The starting design was a 122-residue nanobody modelled against a bacterial MoaD/ThiS family protein, with its CDR3 running alongside a target strand and its framework and CDR2 resting on an acidic helix and the adjoining loop. All structures were predicted, and the binding outcomes were computed from them rather than measured.

Target sequence: MDRVRVEVMSWLSRYLDTGRPSRVILEQDVGDGTTVRQLLEEIASDNQEFREVLFDATTGRLSGHIGLILNGRFLELAGGLEAELKPGDVVRLMPGFSGG

Starting nanobody: QVQLQESGGGLVQAGGSLRLSCAVSGSISSIYSMGWYRQAPGKQREFVASINSRGRENYRDSVKGRFTISRDNAKNTVYLQMNSLKPEDTAVYYCNARVRQSSDEPVIYSYWGQGTQVTVSS

The two are predicted to dock like this:
């Protein structure tokens, strides 16, 4: 079973409509060659509002308001959205550092 | 330990209808959401429709108005009624269930069915 763990911080997790105000952990089944982008698109596929929060619609890049940490490293240091995931990888989604 | 049983695929002429079913069984605490995805050869798997535990429905834009998702909570079963089918709807359709296995944890697990072929001919 090739799974990755996605941790969504409580503020951001409200877009997942879980009924819980706290952090949400998703254990996602992934296939060989799945990229970070593909994982996020799959998670957001049934929630347009969440998709709009995650991605800049104009550029297709991760929104500047979202921080993504892959295995303890910021996304850009870990290979960007096109980096391939491996079983056991941990993706953490959190509000970014920008003030507004 | 969680199993998804899909049914209802087949061959149909353009303009026709099919109804897909997917039943979830096994050791689960609750169902967060259920839905349908599809994958054509050589393409990325794409979202089709979902329904969450509160009854909120979501659809891919290209199927809105033609497909209807519904859920029978007593049977843990999701249905996809597909009307006005087009050749571009041809794909393997996968059921997805996102479930909690324990009420004590904030963990949601994703499970997939084996897929059922839908083929729409002109």
């Amino acid at each position: 079973m090739d799974r990755v763990r996605v941790e969504v911080m409580s503020w951001l997790s409200r877009y997942l409509d879980t009924g819980r105000p706290s952090r949400v952990i998703l254990e996602q089944d992934v296939g060989d060659g799945t990229t970070v982008r593909q994982l996020l698109e799959e998670i957001a596929s049934d929630n347009q509002e969440f998709r709009e929060v995650l991605f800049d619609a104009t550029t297709g890049r991760l929104s500047g308001h979202i921080g993504l940490i892959l295995n303890g490293r910021f996304l850009e240091l870990a290979g960007g959205l096109e980096a391939e995931l491996k079983p056991g990888d941990v993706v953490r989604l959190m509000p970014g550092f920008s003030g507004g | 330990q969680v199993q998804l049983q899909e049914s209802g695929g087949g061959l149909v002429q353009a303009g026709g209808s099919l109804r897909l079913s997917c039943a979830v069984s096994g050791s689960i605490s609750s169902i967060y959401s259920m839905g349908w995805y599809r994958q054509a050869p050589g393409k990325q798997r794409e979202f089709v429709a979902s329904i969450n535990s509160r009854g909120r429905e979501n659809y891919r834009d290209s199927v809105k108005g033609r497909f209807t998702i519904s859920r029978d909570n007593a049977k843990n079963t999701v249905y996809l009624q597909m009307n006005s089918l087009k050749p571009e709807d041809t794909a393997v359709y996968y059921c997805n269930a996102r479930v909690r296995q324990s009420s004590d944890e904030p963990v949601i697990y994703s499970y997939w069915g084996q897929g059922t072929q839908v083929t729409v001919s002109s």

Binder residues P106, I108 and S110 paired backbone to backbone with target I25 and E27. Binder R45, R54 and R98 formed salt bridges with target E42, D17 and D46, respectively. Each step mutated the best binder so far, called the reference, and was compared with it.

Step 1 made I108P in CDR3, where the isoleucine lay against target V24 and L26 and shared backbone hydrogen bonds with I25 and E27. The mutation was predicted to be severely damaging. The variant could not be placed reliably, but proline lacks an amide hydrogen and fits strands poorly, so it probably disrupted the pairing.

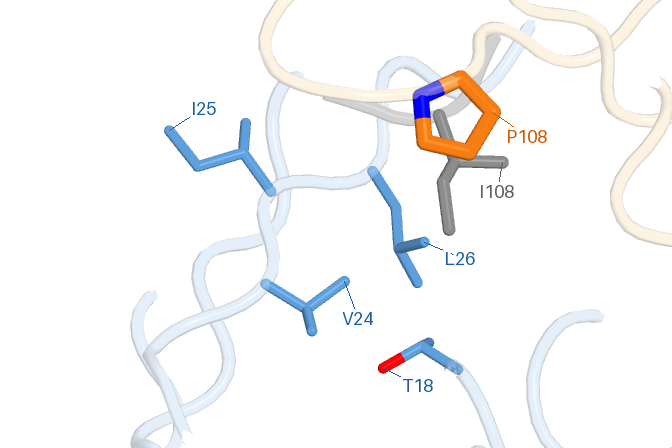
I108P overlaid on the earlier pose near target T18, V24, I25 and L26, with the old side chain gray, the new one orange and the target blue. Dashes in these pictures mark polar contacts in a single prediction; the discussion ignores those that don't recur across predictions.

Step 2 tried Y111K at a CDR3 tyrosine that only grazed target R3. It ranked better and became the reference. The lysine sat near the like-charged R3, which did not explain the gain. Shifts elsewhere may have mattered: binder R45 and S110 gained hydrogen bonds to target D29 and Q28, respectively, although binder Y32 let go of target L16.

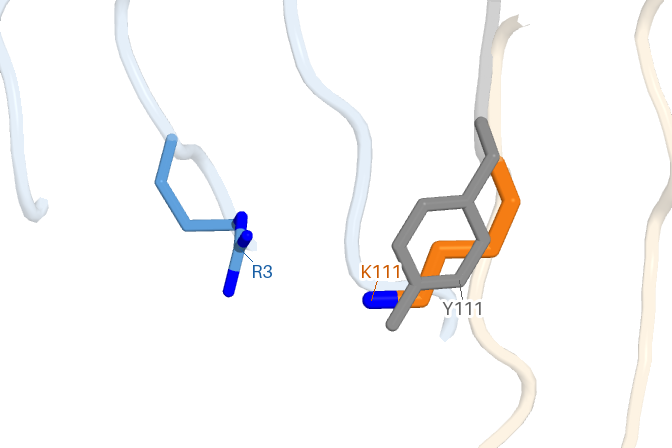
Y111K beside target R3.

In step 3, Y109N replaced a CDR3 ring that rested on target E27. Predicted binding was reduced. The asparagine hardly reached E27, suggesting that a large side chain was useful for covering this part of the strand.

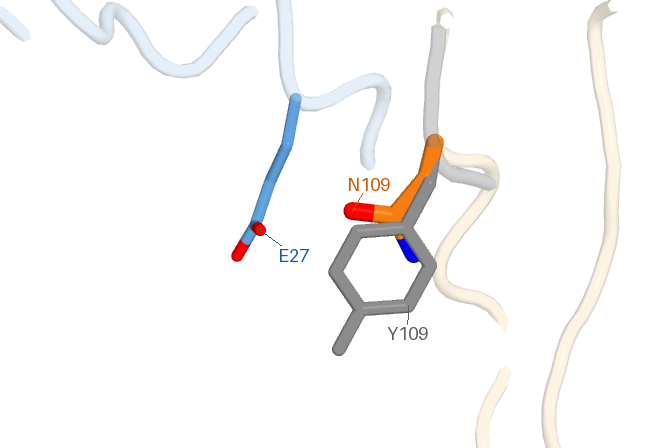
Y109N beside target E27.

Step 4 combined N58Y/S110H. In CDR2, N58 had touched target D46 and hydrogen-bonded to its backbone, while S110 in CDR3 bonded to target E27 and Q28. The pair was computed to be highly unfavorable. No dependable pose emerged; either larger ring might have crowded a snug polar site, but their effects could not be separated.

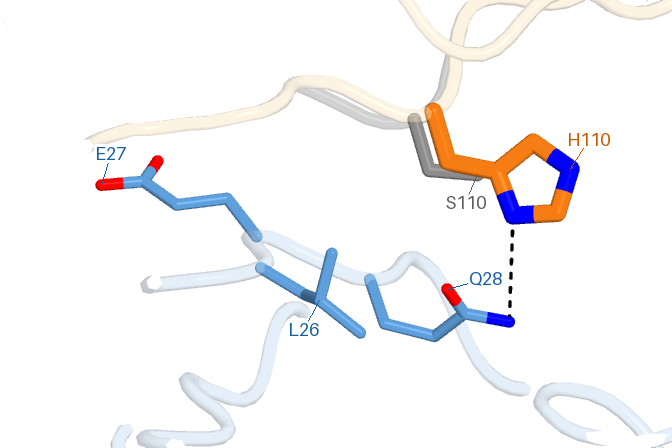
S110H with target L26, E27 and Q28.

Step 5 introduced Y32V/S50L/P106Y, one mutation in each CDR. Y32 had contacted target T18, S50 target D46, and P106 the backbone of target I25. The set was predicted to be tolerated, with no advantage, and the reference stayed. All of those contacts persisted, which may explain the even result, and the new tyrosine also leaned on target R23.

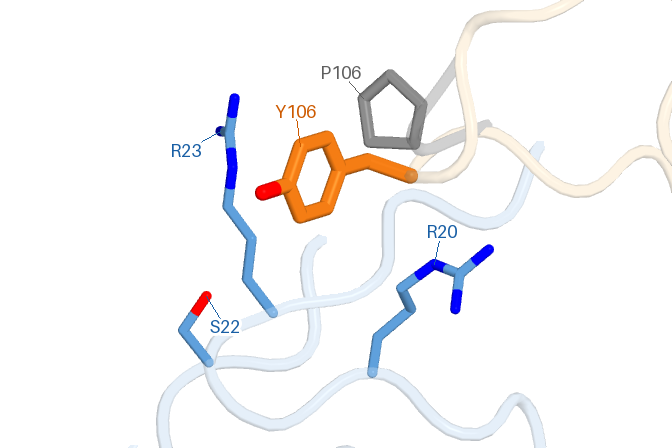
P106Y with target R20, S22 and R23.

Step 6, Y32W, enlarged the CDR1 residue lying against target T18. The result was a large predicted loss. The tryptophan touched target T18 and G19, but contacts shifted well beyond it: binder Y37 lost its hydrogen bond to target S45, and binder S110 gained a backbone bond to target I25. Since valine had been accommodated in step 5, the likely problem was excess bulk displacing the binder.

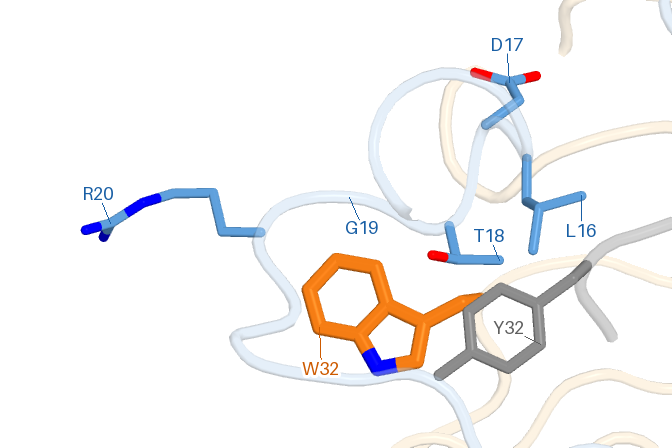
Y32W at the target loop from L16 to R20.

Step 7 applied R100L/S102W/K111Y to CDR3. Neither R100 nor S102 had a lasting target contact, and K111, now returned to tyrosine, had been near target R3. Predicted binding was improved, and this became the reference. L100 settled against target T18 and W102 against T18 and R20, while Y111 made no consistent contact. Binder Y32 regained its hydrogen bond to target L16, and binder S33 gained one to target D46. Better coverage of the T18 loop was a plausible cause, though no mutation was tested alone.

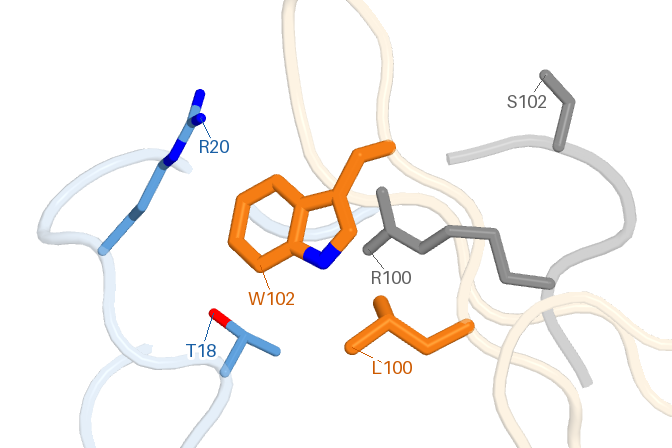
S102W and R100L near target T18 and R20, with the old binder overlaid on the new pose.

Step 8 made Q101R/D104K in CDR3, where Q101 had no regular partner and D104 just brushed target R20. The pair was predicted to be advantageous and was carried forward. Neither new side chain engaged the target steadily, although binder R56 formed a salt bridge with target E49. Added positive charge may have suited the acidic target at a distance, but local contacts offered no explanation.

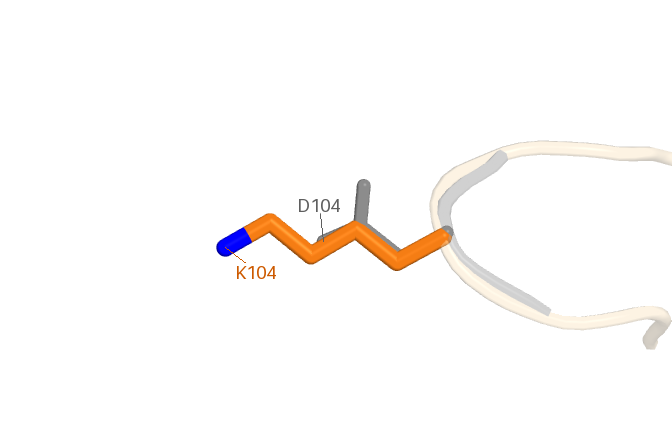
D104K, with no target residue near enough to draw.

Step 9 tested S50G/R54H/P106K. S50 had hydrogen-bonded to target D46, R54 had bridged to target D17, and P106 had touched target T18 and V24 while pairing with I25. The variant ranked worse. K106 added hydrogen bonds to target T18, R20 and S22, but G50 lost contact and H54 held D17 by a hydrogen bond only. The CDR2 losses may have outweighed the additions.

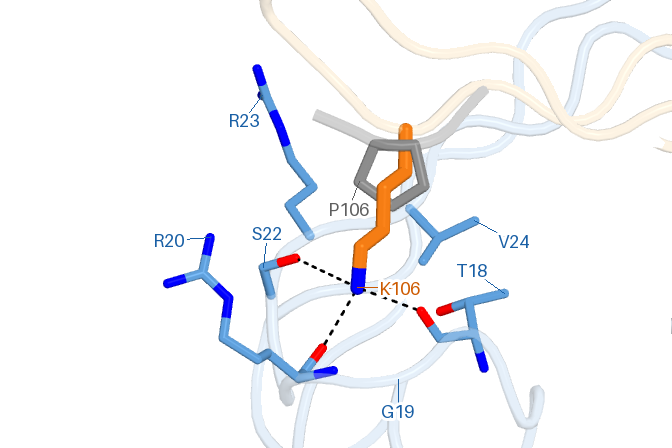
P106K among target T18, G19, R20, S22, R23 and V24.

In step 10, R56T removed the CDR2 arginine that bridged to target E49. Predicted binding was essentially unchanged, and the reference was kept. The threonine found no partner, so the bridge appeared dispensable, as exposed ion pairs often are.

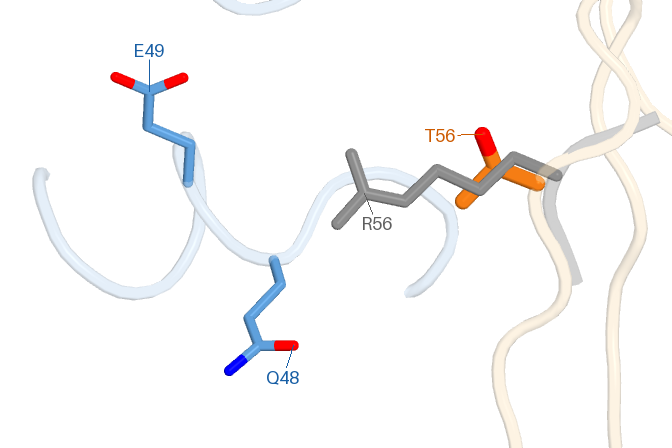
R56T near target Q48 and E49.

Step 11 combined R56N/R98G/S110K. R56 had paired with target E49, R98 with target D46 and the E42 backbone, and S110 had met target E27 and Q28. This was computed to be unfavorable. N56 and G98 lost touch with the target, while K110 kept the serine's contacts and made its own salt bridge to D46. Given step 10, losing R98 was a likelier cause than losing R56, though K110 could also have contributed.

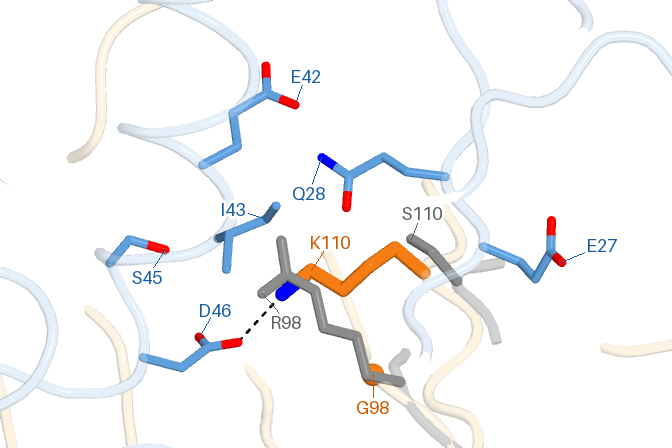
S110K and R98G with target E27, Q28, E42, I43, S45 and D46.

Step 12, W102E, exchanged the CDR3 ring resting on target R20 for an acid. It ranked about level with the reference and was not adopted. The glutamate formed a salt bridge with R20, so charge pairing apparently could stand in for aromatic packing against this arginine.

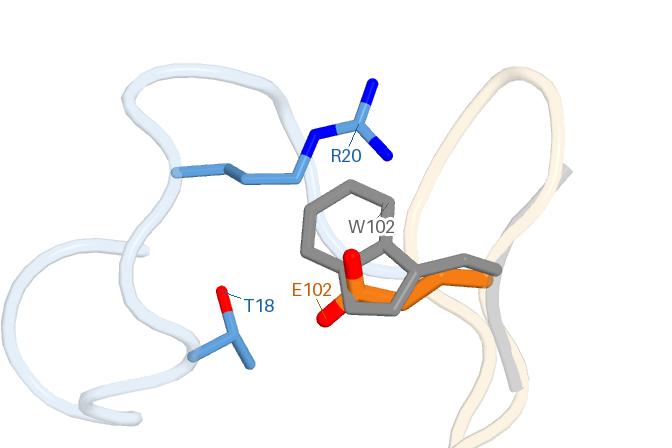
W102E beside target T18 and R20.

Step 13 tried R56T/S103D, again changing the partner of target E49, along with a CDR3 serine that had no stable contact. There was neither a predicted gain nor a loss, and the reference stood. Neither new residue engaged the target, consistent with both positions being peripheral.

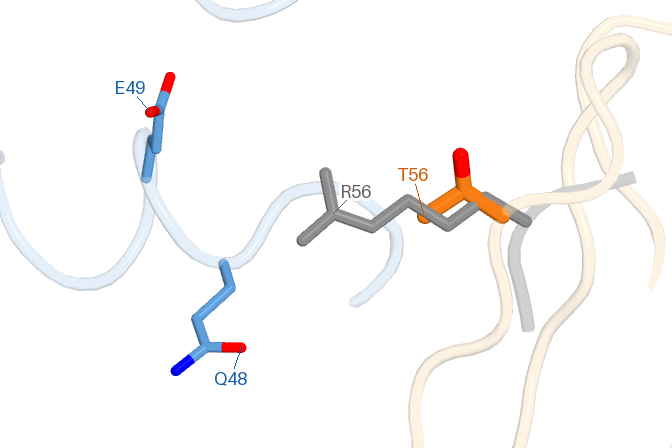
R56T in the double mutant, near target Q48 and E49.

Step 14 made Y109W at the tyrosine covering target E27. The mutation was predicted to be tolerated, without displacing the reference. Tryptophan still covered E27 and also reached target R3. Together with Y109N, this suggested that an aromatic surface mattered here and that enlarging it added little.

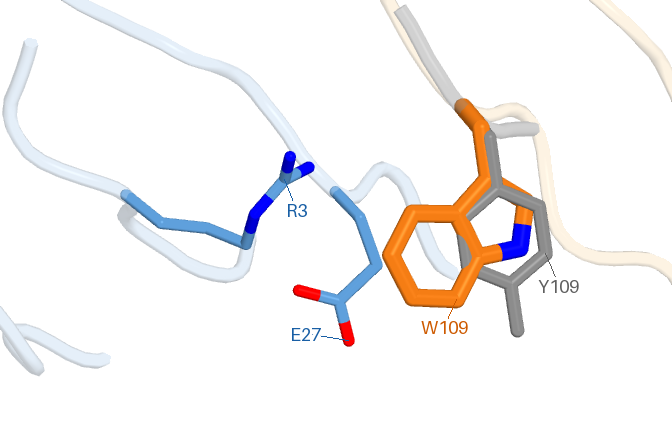
Y109W with target R3 and E27.

Step 15 introduced S33L/S50M/S110D. S33 and S50 had both hydrogen-bonded to target D46, and S110 had sat against target E27 and Q28. The combination was predicted to be damaging. D110 gained a salt bridge to target R3 and contacts with D29, but L33 merely touched D46 and M50 had no persistent contact. Depriving that carboxylate of its hydroxyl partners was a plausible cost, though it was not isolated.

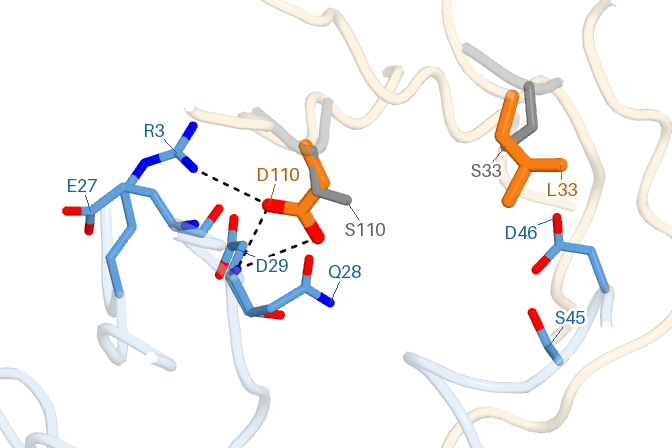
S110D and S33L with target R3, E27, Q28, D29, S45 and D46.

Step 16, N58D, altered the CDR2 amide that hydrogen-bonded to the backbone of target D46. It ranked worse. The aspartate only skimmed target S45 through Q48, probably because it could not donate that bond and brought negative charge to an acidic patch.

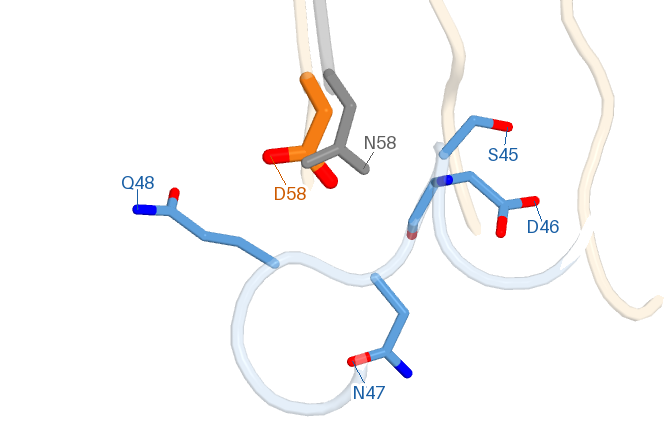
N58D near target S45, D46, N47 and Q48.

The best design overall came from step 8 and carried R100L/Q101R/S102W/D104K relative to the start. It ranked far better than the starting design, and its interface was predicted with moderate confidence.

Final nanobody: QVQLQESGGGLVQAGGSLRLSCAVSGSISSIYSMGWYRQAPGKQREFVASINSRGRENYRDSVKGRFTISRDNAKNTVYLQMNSLKPEDTAVYYCNARVLRWSKEPVIYSYWGQGTQVTVSS

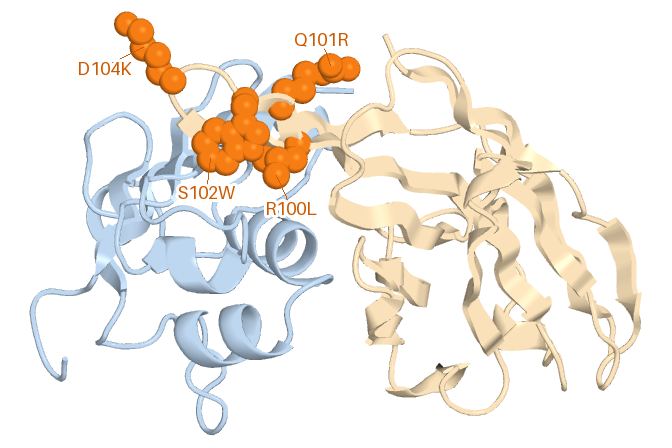
The final complex, with the target pale blue, the binder pale orange and side chains that differ from the start as orange spheres.

The predictions favored a binder whose CDR3 residues 106 to 110 paired with the target strand at I25 and E27, with isoleucine at 108 and an aromatic residue at 109. Around target D46 they favored hydrogen-bond donors, namely binder S33, S50, N58 and R98, although leucine at 50 was tolerated in one combination. Binder R45 and R54 supplied positive partners for target E42 and D17. The target loop from L16 to R20 was best covered by binder Y32, L100 and either tryptophan or glutamate at 102. Basic residues at binder 101 and 104 were favored as a pair, whereas 56 and 103 appeared permissive.

The clearest things to avoid, by these predictions, were proline at binder 108, tryptophan at 32, asparagine at 109 and aspartate at 58. Combinations that stripped polar partners from target D46, or put rings at both binder 58 and 110, were also disfavored.